Engineer: The target is the Rho-binding antiterminator from Alteromonas sp. 5E99-2: MISCSDYDYIELVCLYKMTVELHFEGFSIIGVAHDTKRNSELLEGIQLIIEDDVQWYPLDTLLAMTAITKNTFFQHLEFSH

The starting binder is a nanobody: QVQLVEYGGGSVQAGGYLRLSCVASGSAVRYSALGWYRQAPGKERELVASISFTGYTNYADSVKGRFTISRDNAKNTVYLQMNSLKPEDTAVYYCAAVGRSPNTPDYWGQGTQVTVSS

The predicted pose of the binder on its target:
Amino acid sequence: MISCSDYDYIELVCLYKMTVELHFEGFSIIGVAHDTKRNSELLEGIQLIIEDDVQWYPLDTLLAMTAITKNTFFQHLEFSH
Amino acid sequence: QVQLVEYGGGSVQAGGYLRLSCVASGSAVRYSALGWYRQAPGKERELVASISFTGYTNYADSVKGRFTISRDNAKNTVYLQMNSLKPEDTAVYYCAAVGRSPNTPDYWGQGTQVTVSS
């Protein structure tokens, strides 16, 4: 589970609809941050818009996030679990 | 349509080196993380190394310090520099591109044989 301060950045990218790259073990994906949502198993995740489709990704295995959208908040974040 | 084409496999002596490359084509994988998996006879396919579009890398513990992954985004090409090769590195090496699932690559190349003899 990511920390409260790290979760604030997840909410921030969703609020500003930033394009981000999410980094998982052996896997990374680029999309527009859309919203946070619990899945049917009540796991917390982030929704990305990818080529007009909404895709859900779990936060509990999220390792890092890189901002593609130029901004003043962060460039790259490593998440604590 | 997605195509992944591997180059650079072959046979070398232990302690030697090889450089693999993989050209990924198709709009569905333009921004995908690219990586190398390997499968030795009788074993499951395992991650060797991966690199994201922005350059975020992962390595299997068994290859850290010996293998280096890199990519050229303009060519959507990924490279694996394999140094200090050991007989245990003998396997078919597969280029892979992840789609939208965080734990499973959606696209695979046909594989290239790497054989390291003692």

What is the site like?

Analyst: It is mostly strand, with hydrophobic target residues such as F27 and I30 and acidic ones such as E21, E51 and D53. Numbering runs sequentially along each chain, not by an antibody scheme. All structures and outcomes here are computed, and none has been measured.

Engineer: The first mutant has G99E and R100Y in the binder's CDR3. What do the old residues touch, and how does it fare?

Analyst: The starting design has no reliable placement, so its contacts are unknown. The mutant ranks worse and is also unplaced, leaving no structural explanation.

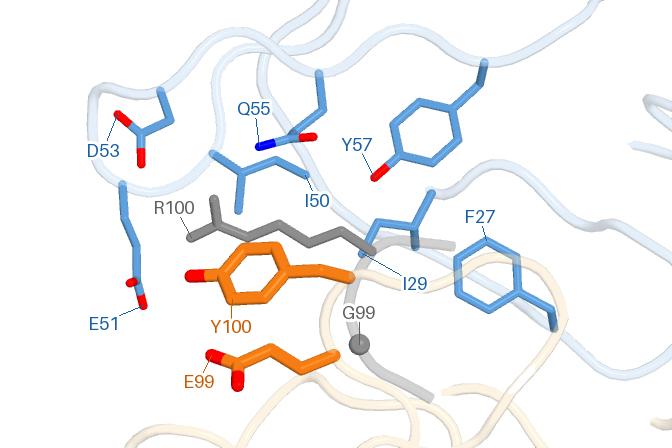
G99E and R100Y, with old side chains in gray, new ones in orange, and target residues including E51, D53 and Y57 in blue. These views use one predicted model apiece and draw its polar contacts as dashes; the text counts only contacts that most of the models share.

Engineer: What about S52L in CDR2 with R100P?

Analyst: Predicted affinity is lower. Neither design docks convincingly, so contacts cannot say why.

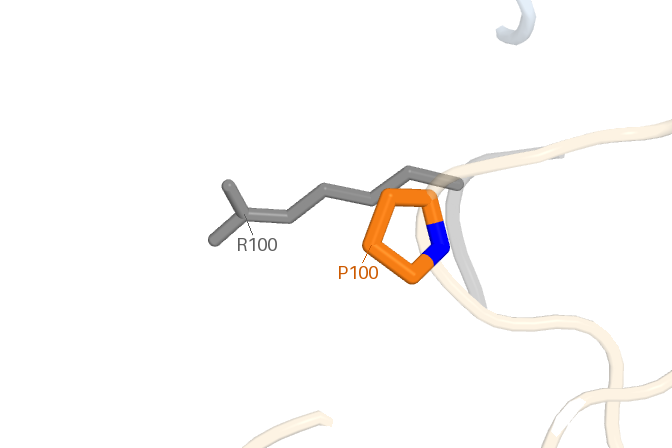
R100P, with the old binder laid onto the new pose and no target residue near enough to draw.

Engineer: And S50G alone, in CDR2?

Analyst: It ranks worse, again without a dependable pose. The starting design remains the parent.

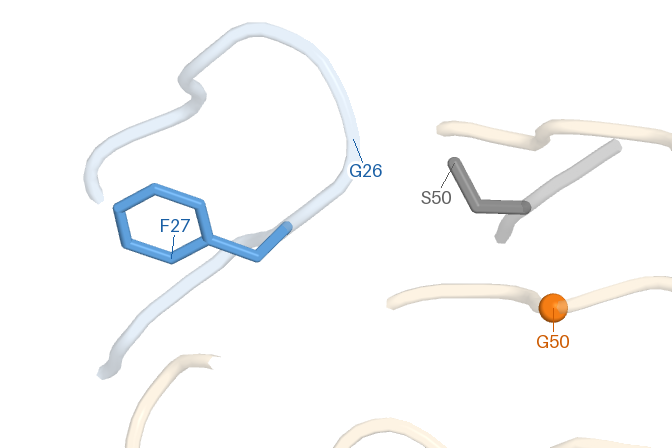
S50G beside target G26 and F27.

Engineer: What do V98Q and S101I do in CDR3?

Analyst: They are predicted to stabilize the complex greatly, and this mutant becomes the parent. A clear pose emerges, in which binder Q98 hydrogen-bonds to the backbone of target G26 and S28 and rests against F27. Binder I101 only grazes target F27 and Q55. Glutamine's amide can pair with exposed backbone as valine's side chain cannot, which may explain the gain, but neither edit is isolated.

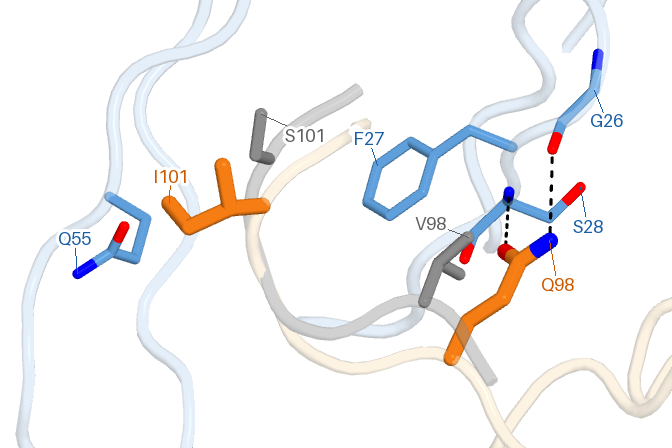
V98Q and S101I with target G26, F27, S28 and Q55.

Engineer: Next are S52F and T54E in CDR2.

Analyst: In the parent, both old residues hydrogen-bond to target E21, and T54 also lies against target T66. The mutant ranks far worse and loses its defined pose. The phenyl ring probably crowds the interface, while the new glutamate may repel E21.

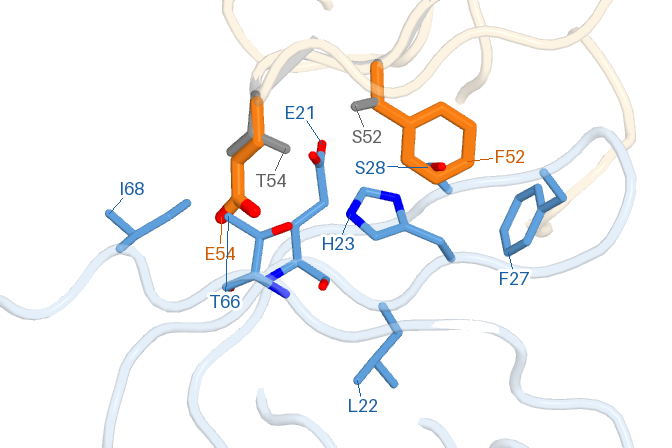
S52F and T54E laid onto the parent's pose, near target E21, H23 and T66.

Engineer: How about Y56P with R100K?

Analyst: Binder Y56, in CDR2, covers target H23, A64 and H76. Binder R100 forms salt bridges with target E51 and D53, leans on I29 and I50, and hydrogen-bonds through its backbone to Y57. Predicted affinity is much lower for the mutant, whose placement is uncertain. Proline removes the aromatic surface, and lysine keeps the charge without arginine's broad hydrogen-bonding group. Either could matter.

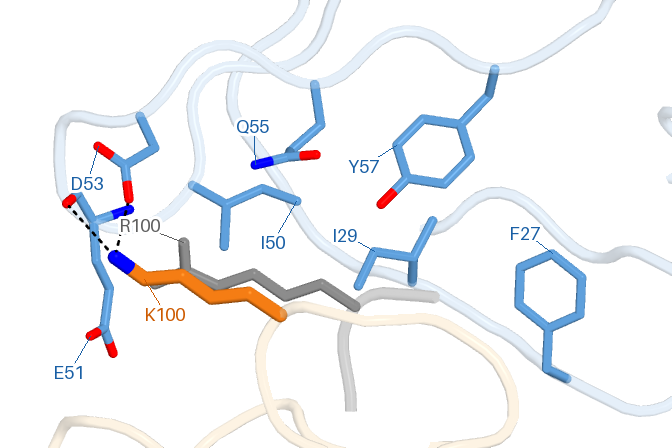
R100K near target I50, E51, D53 and Y57.

Engineer: And Y31F in CDR1 with F53E in CDR2?

Analyst: Binder Y31 just brushes target I30, whereas binder F53 sits against it and makes a backbone hydrogen bond to target E21. The pair is predicted to destabilize the complex severely, and no trustworthy pose remains. A carboxylate near hydrophobic I30 and acidic E21 is a plausible cause, though Y31F may contribute.

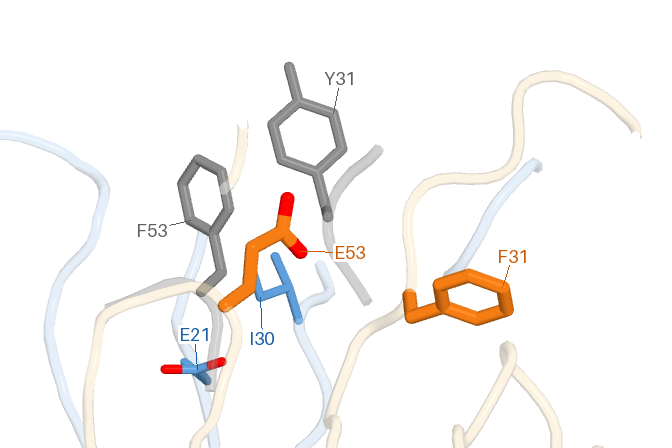
Y31F and F53E with target E21 and I30.

Engineer: What happens with N58K and R100E?

Analyst: Binder N58, in CDR2, touches target G26 and hydrogen-bonds to its backbone, while R100 pairs with target E51 and D53. This mutant ranks far worse and cannot be placed reliably. Reversing the charge likely turns attraction into repulsion, and lysine may suit the G26 backbone poorly.

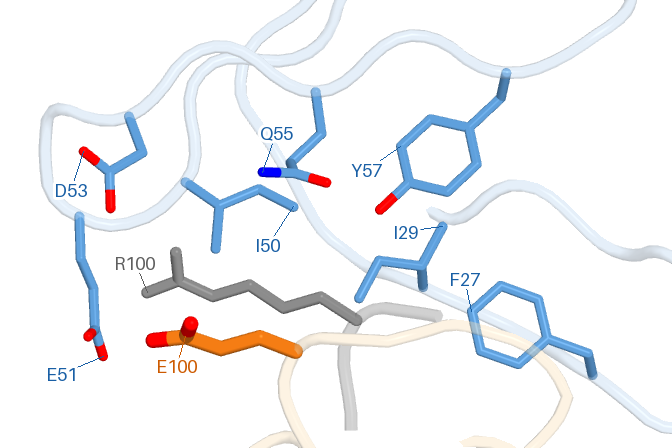
R100E laid onto the parent's pose, near target I50, E51 and D53.

Engineer: What about F53Y with N58S?

Analyst: The old residues meet target I30 and E21, and target G26, respectively. Predicted affinity is higher, so both edits enter the parent. Binder Y53 keeps the phenylalanine's contacts, and S58 keeps the hydrogen bond to G26 without the packing. Both preserve the local chemistry, but the contacts do not explain the gain.

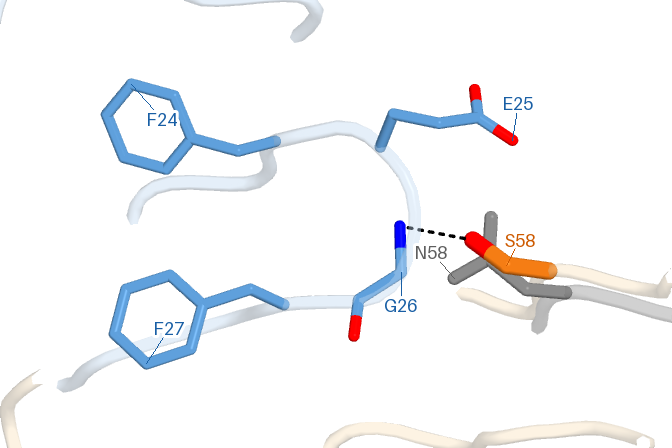
N58S beside target F24, E25, G26 and F27.

Engineer: And Y56N by itself?

Analyst: It replaces the ring lying on target H23, A64 and H76. The mutant ranks far worse, with no settled pose. Asparagine is presumably too small and polar to cover that patch.

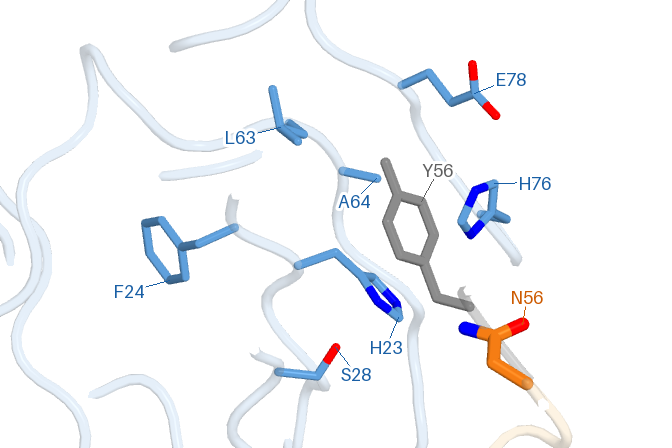
Y56N near target H23, A64 and H76.

Engineer: How does S52N with Y56L fare?

Analyst: Binder S52 hydrogen-bonds to target E21, and Y56 covers the patch just described. Predicted affinity is far lower, and the docking becomes unreliable. Leucine is hydrophobic but may not substitute for a flat ring, and asparagine may be too large at position 52.

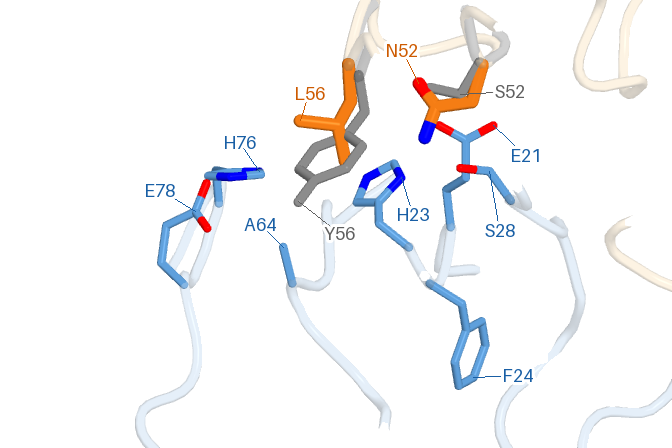
S52N and Y56L laid onto the parent's pose, near target E21, H23, A64 and H76.

Engineer: What does Y56M do?

Analyst: The same contacts with target H23, A64 and H76 are at stake. The edit is predicted to destabilize the complex greatly. Methionine reaches only H23, and the binder shifts. Its Y31 and P102 now press on target I30 and Q55, but S58 and Q98 lose their hydrogen bonds to target G26, as does R100 to target Y57. The tyrosine seems to help hold the whole binder in register.

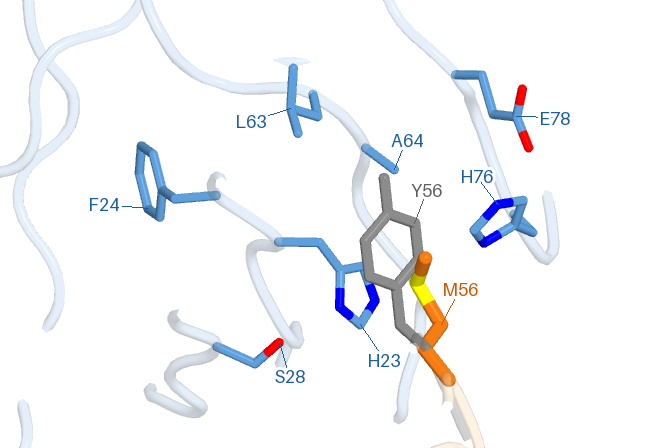
Y56M near target H23, A64 and H76.

Engineer: Next is A33L in CDR1 with Y53L.

Analyst: Binder A33 lightly touches target S28, and Y53 meets target I30 and E21. The mutant ranks far worse. L53 retains those contacts and L33 reaches target F27, but binder Q98 loses its hydrogen bond to target G26. Extra bulk at position 33 may disturb that bond, although losing the ring at 53 could also cost.

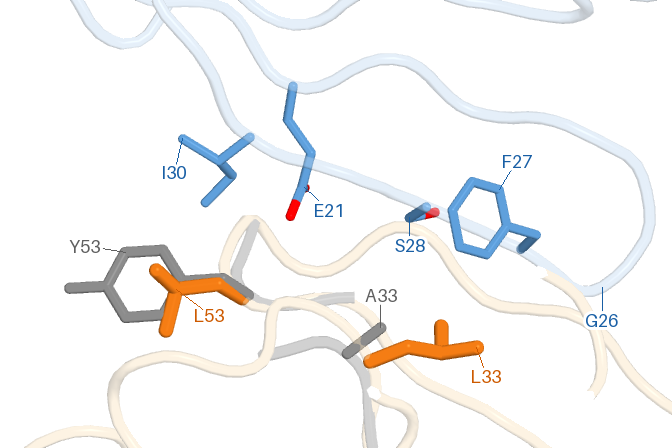
A33L and Y53L with target E21, G26, F27, S28 and I30.

Engineer: And S52N with T54V?

Analyst: Both old hydroxyls hydrogen-bond to target E21. Predicted affinity is much lower, with no credible pose. Valine has threonine's shape without its hydroxyl, so E21 probably loses a partner, while asparagine may add crowding.

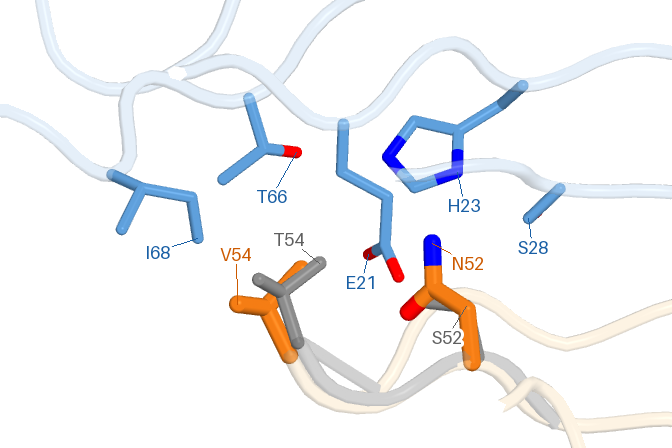
S52N and T54V laid onto the parent's pose, near target E21, S28 and T66.

Engineer: What about S52G?

Analyst: It removes the serine's hydrogen bond to target E21. The mutant ranks better and becomes the parent. G52 only skims target E21 and S28, but binder A33 now settles against S28, and binder S50 against target G26. Removing the side chain apparently allows a closer fit that outweighs the lost bond.

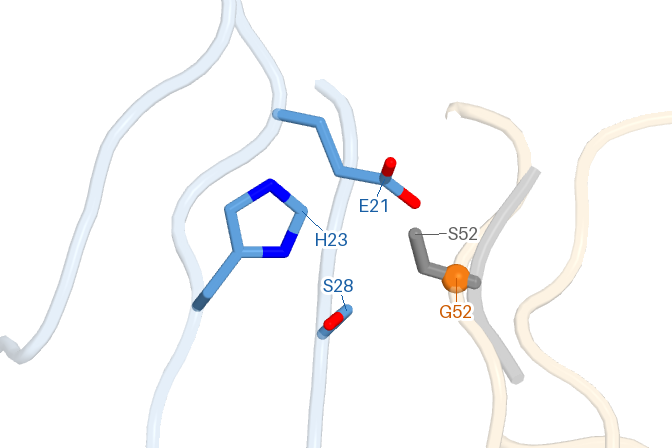
S52G with target E21, H23 and S28.

Engineer: And G52L?

Analyst: The glycine makes only glancing contact with target E21 and S28. Leucine is predicted to destabilize the complex sharply, leaving the pose unresolved. Lack of room is the likely reason, consistent with the phenylalanine and asparagine mutants here.

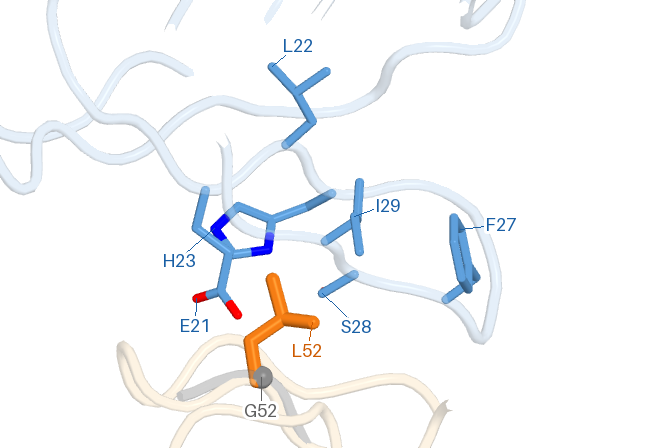
G52L laid onto the parent's pose, near target E21, H23 and S28.

Engineer: How about A33I with Y53R?

Analyst: Binder A33 rests on target S28, and Y53 on target I30, with its backbone bonded to E21. The mutant ranks far worse and has no reliable placement. Branched isoleucine may not fit, and arginine may cover I30 less well than a ring.

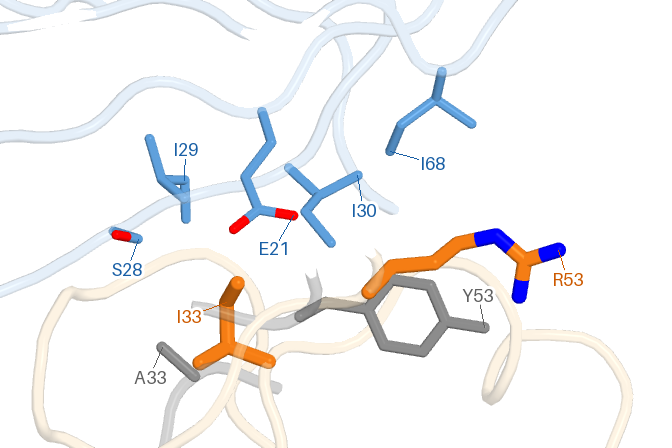
A33I and Y53R near target E21, S28 and I30.

Engineer: Which design is best overall?

Analyst: The one carrying S52G, F53Y, N58S, V98Q and S101I, which ranks far better than the start and has a confidently predicted interface: QVQLVEYGGGSVQAGGYLRLSCVASGSAVRYSALGWYRQAPGKERELVASIGYTGYTSYADSVKGRFTISRDNAKNTVYLQMNSLKPEDTAVYYCAAQGRIPNTPDYWGQGTQVTVSS

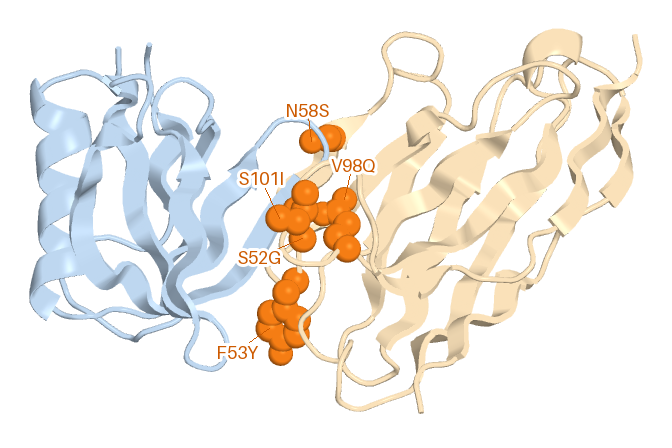
The final complex, with the target pale blue, the binder pale orange, and side chains that differ from the start as orange spheres.

Engineer: So what does this target want from a binder?

Analyst: The predictions favor hydrogen-bond partners for its exposed backbone: binder Q98 for target G26 and S28, and the small polar S50 and S58 for G26. They favor aromatic rings on the binder at 56, over target H23, A64 and H76, and at 53, over target I30. A hydroxyl at binder 54 appears to suit target E21, as arginine at binder 100 suits target E51 and D53. Binder positions 52 and 33 do best small, as glycine and alanine.

They disfavor bulk at those two positions, loss of either ring, and acidic side chains facing the target's acids. The evidence is firmest at 52 and 56, where single edits isolate the effect. The other preferences are inferred from paired edits and modelled contacts.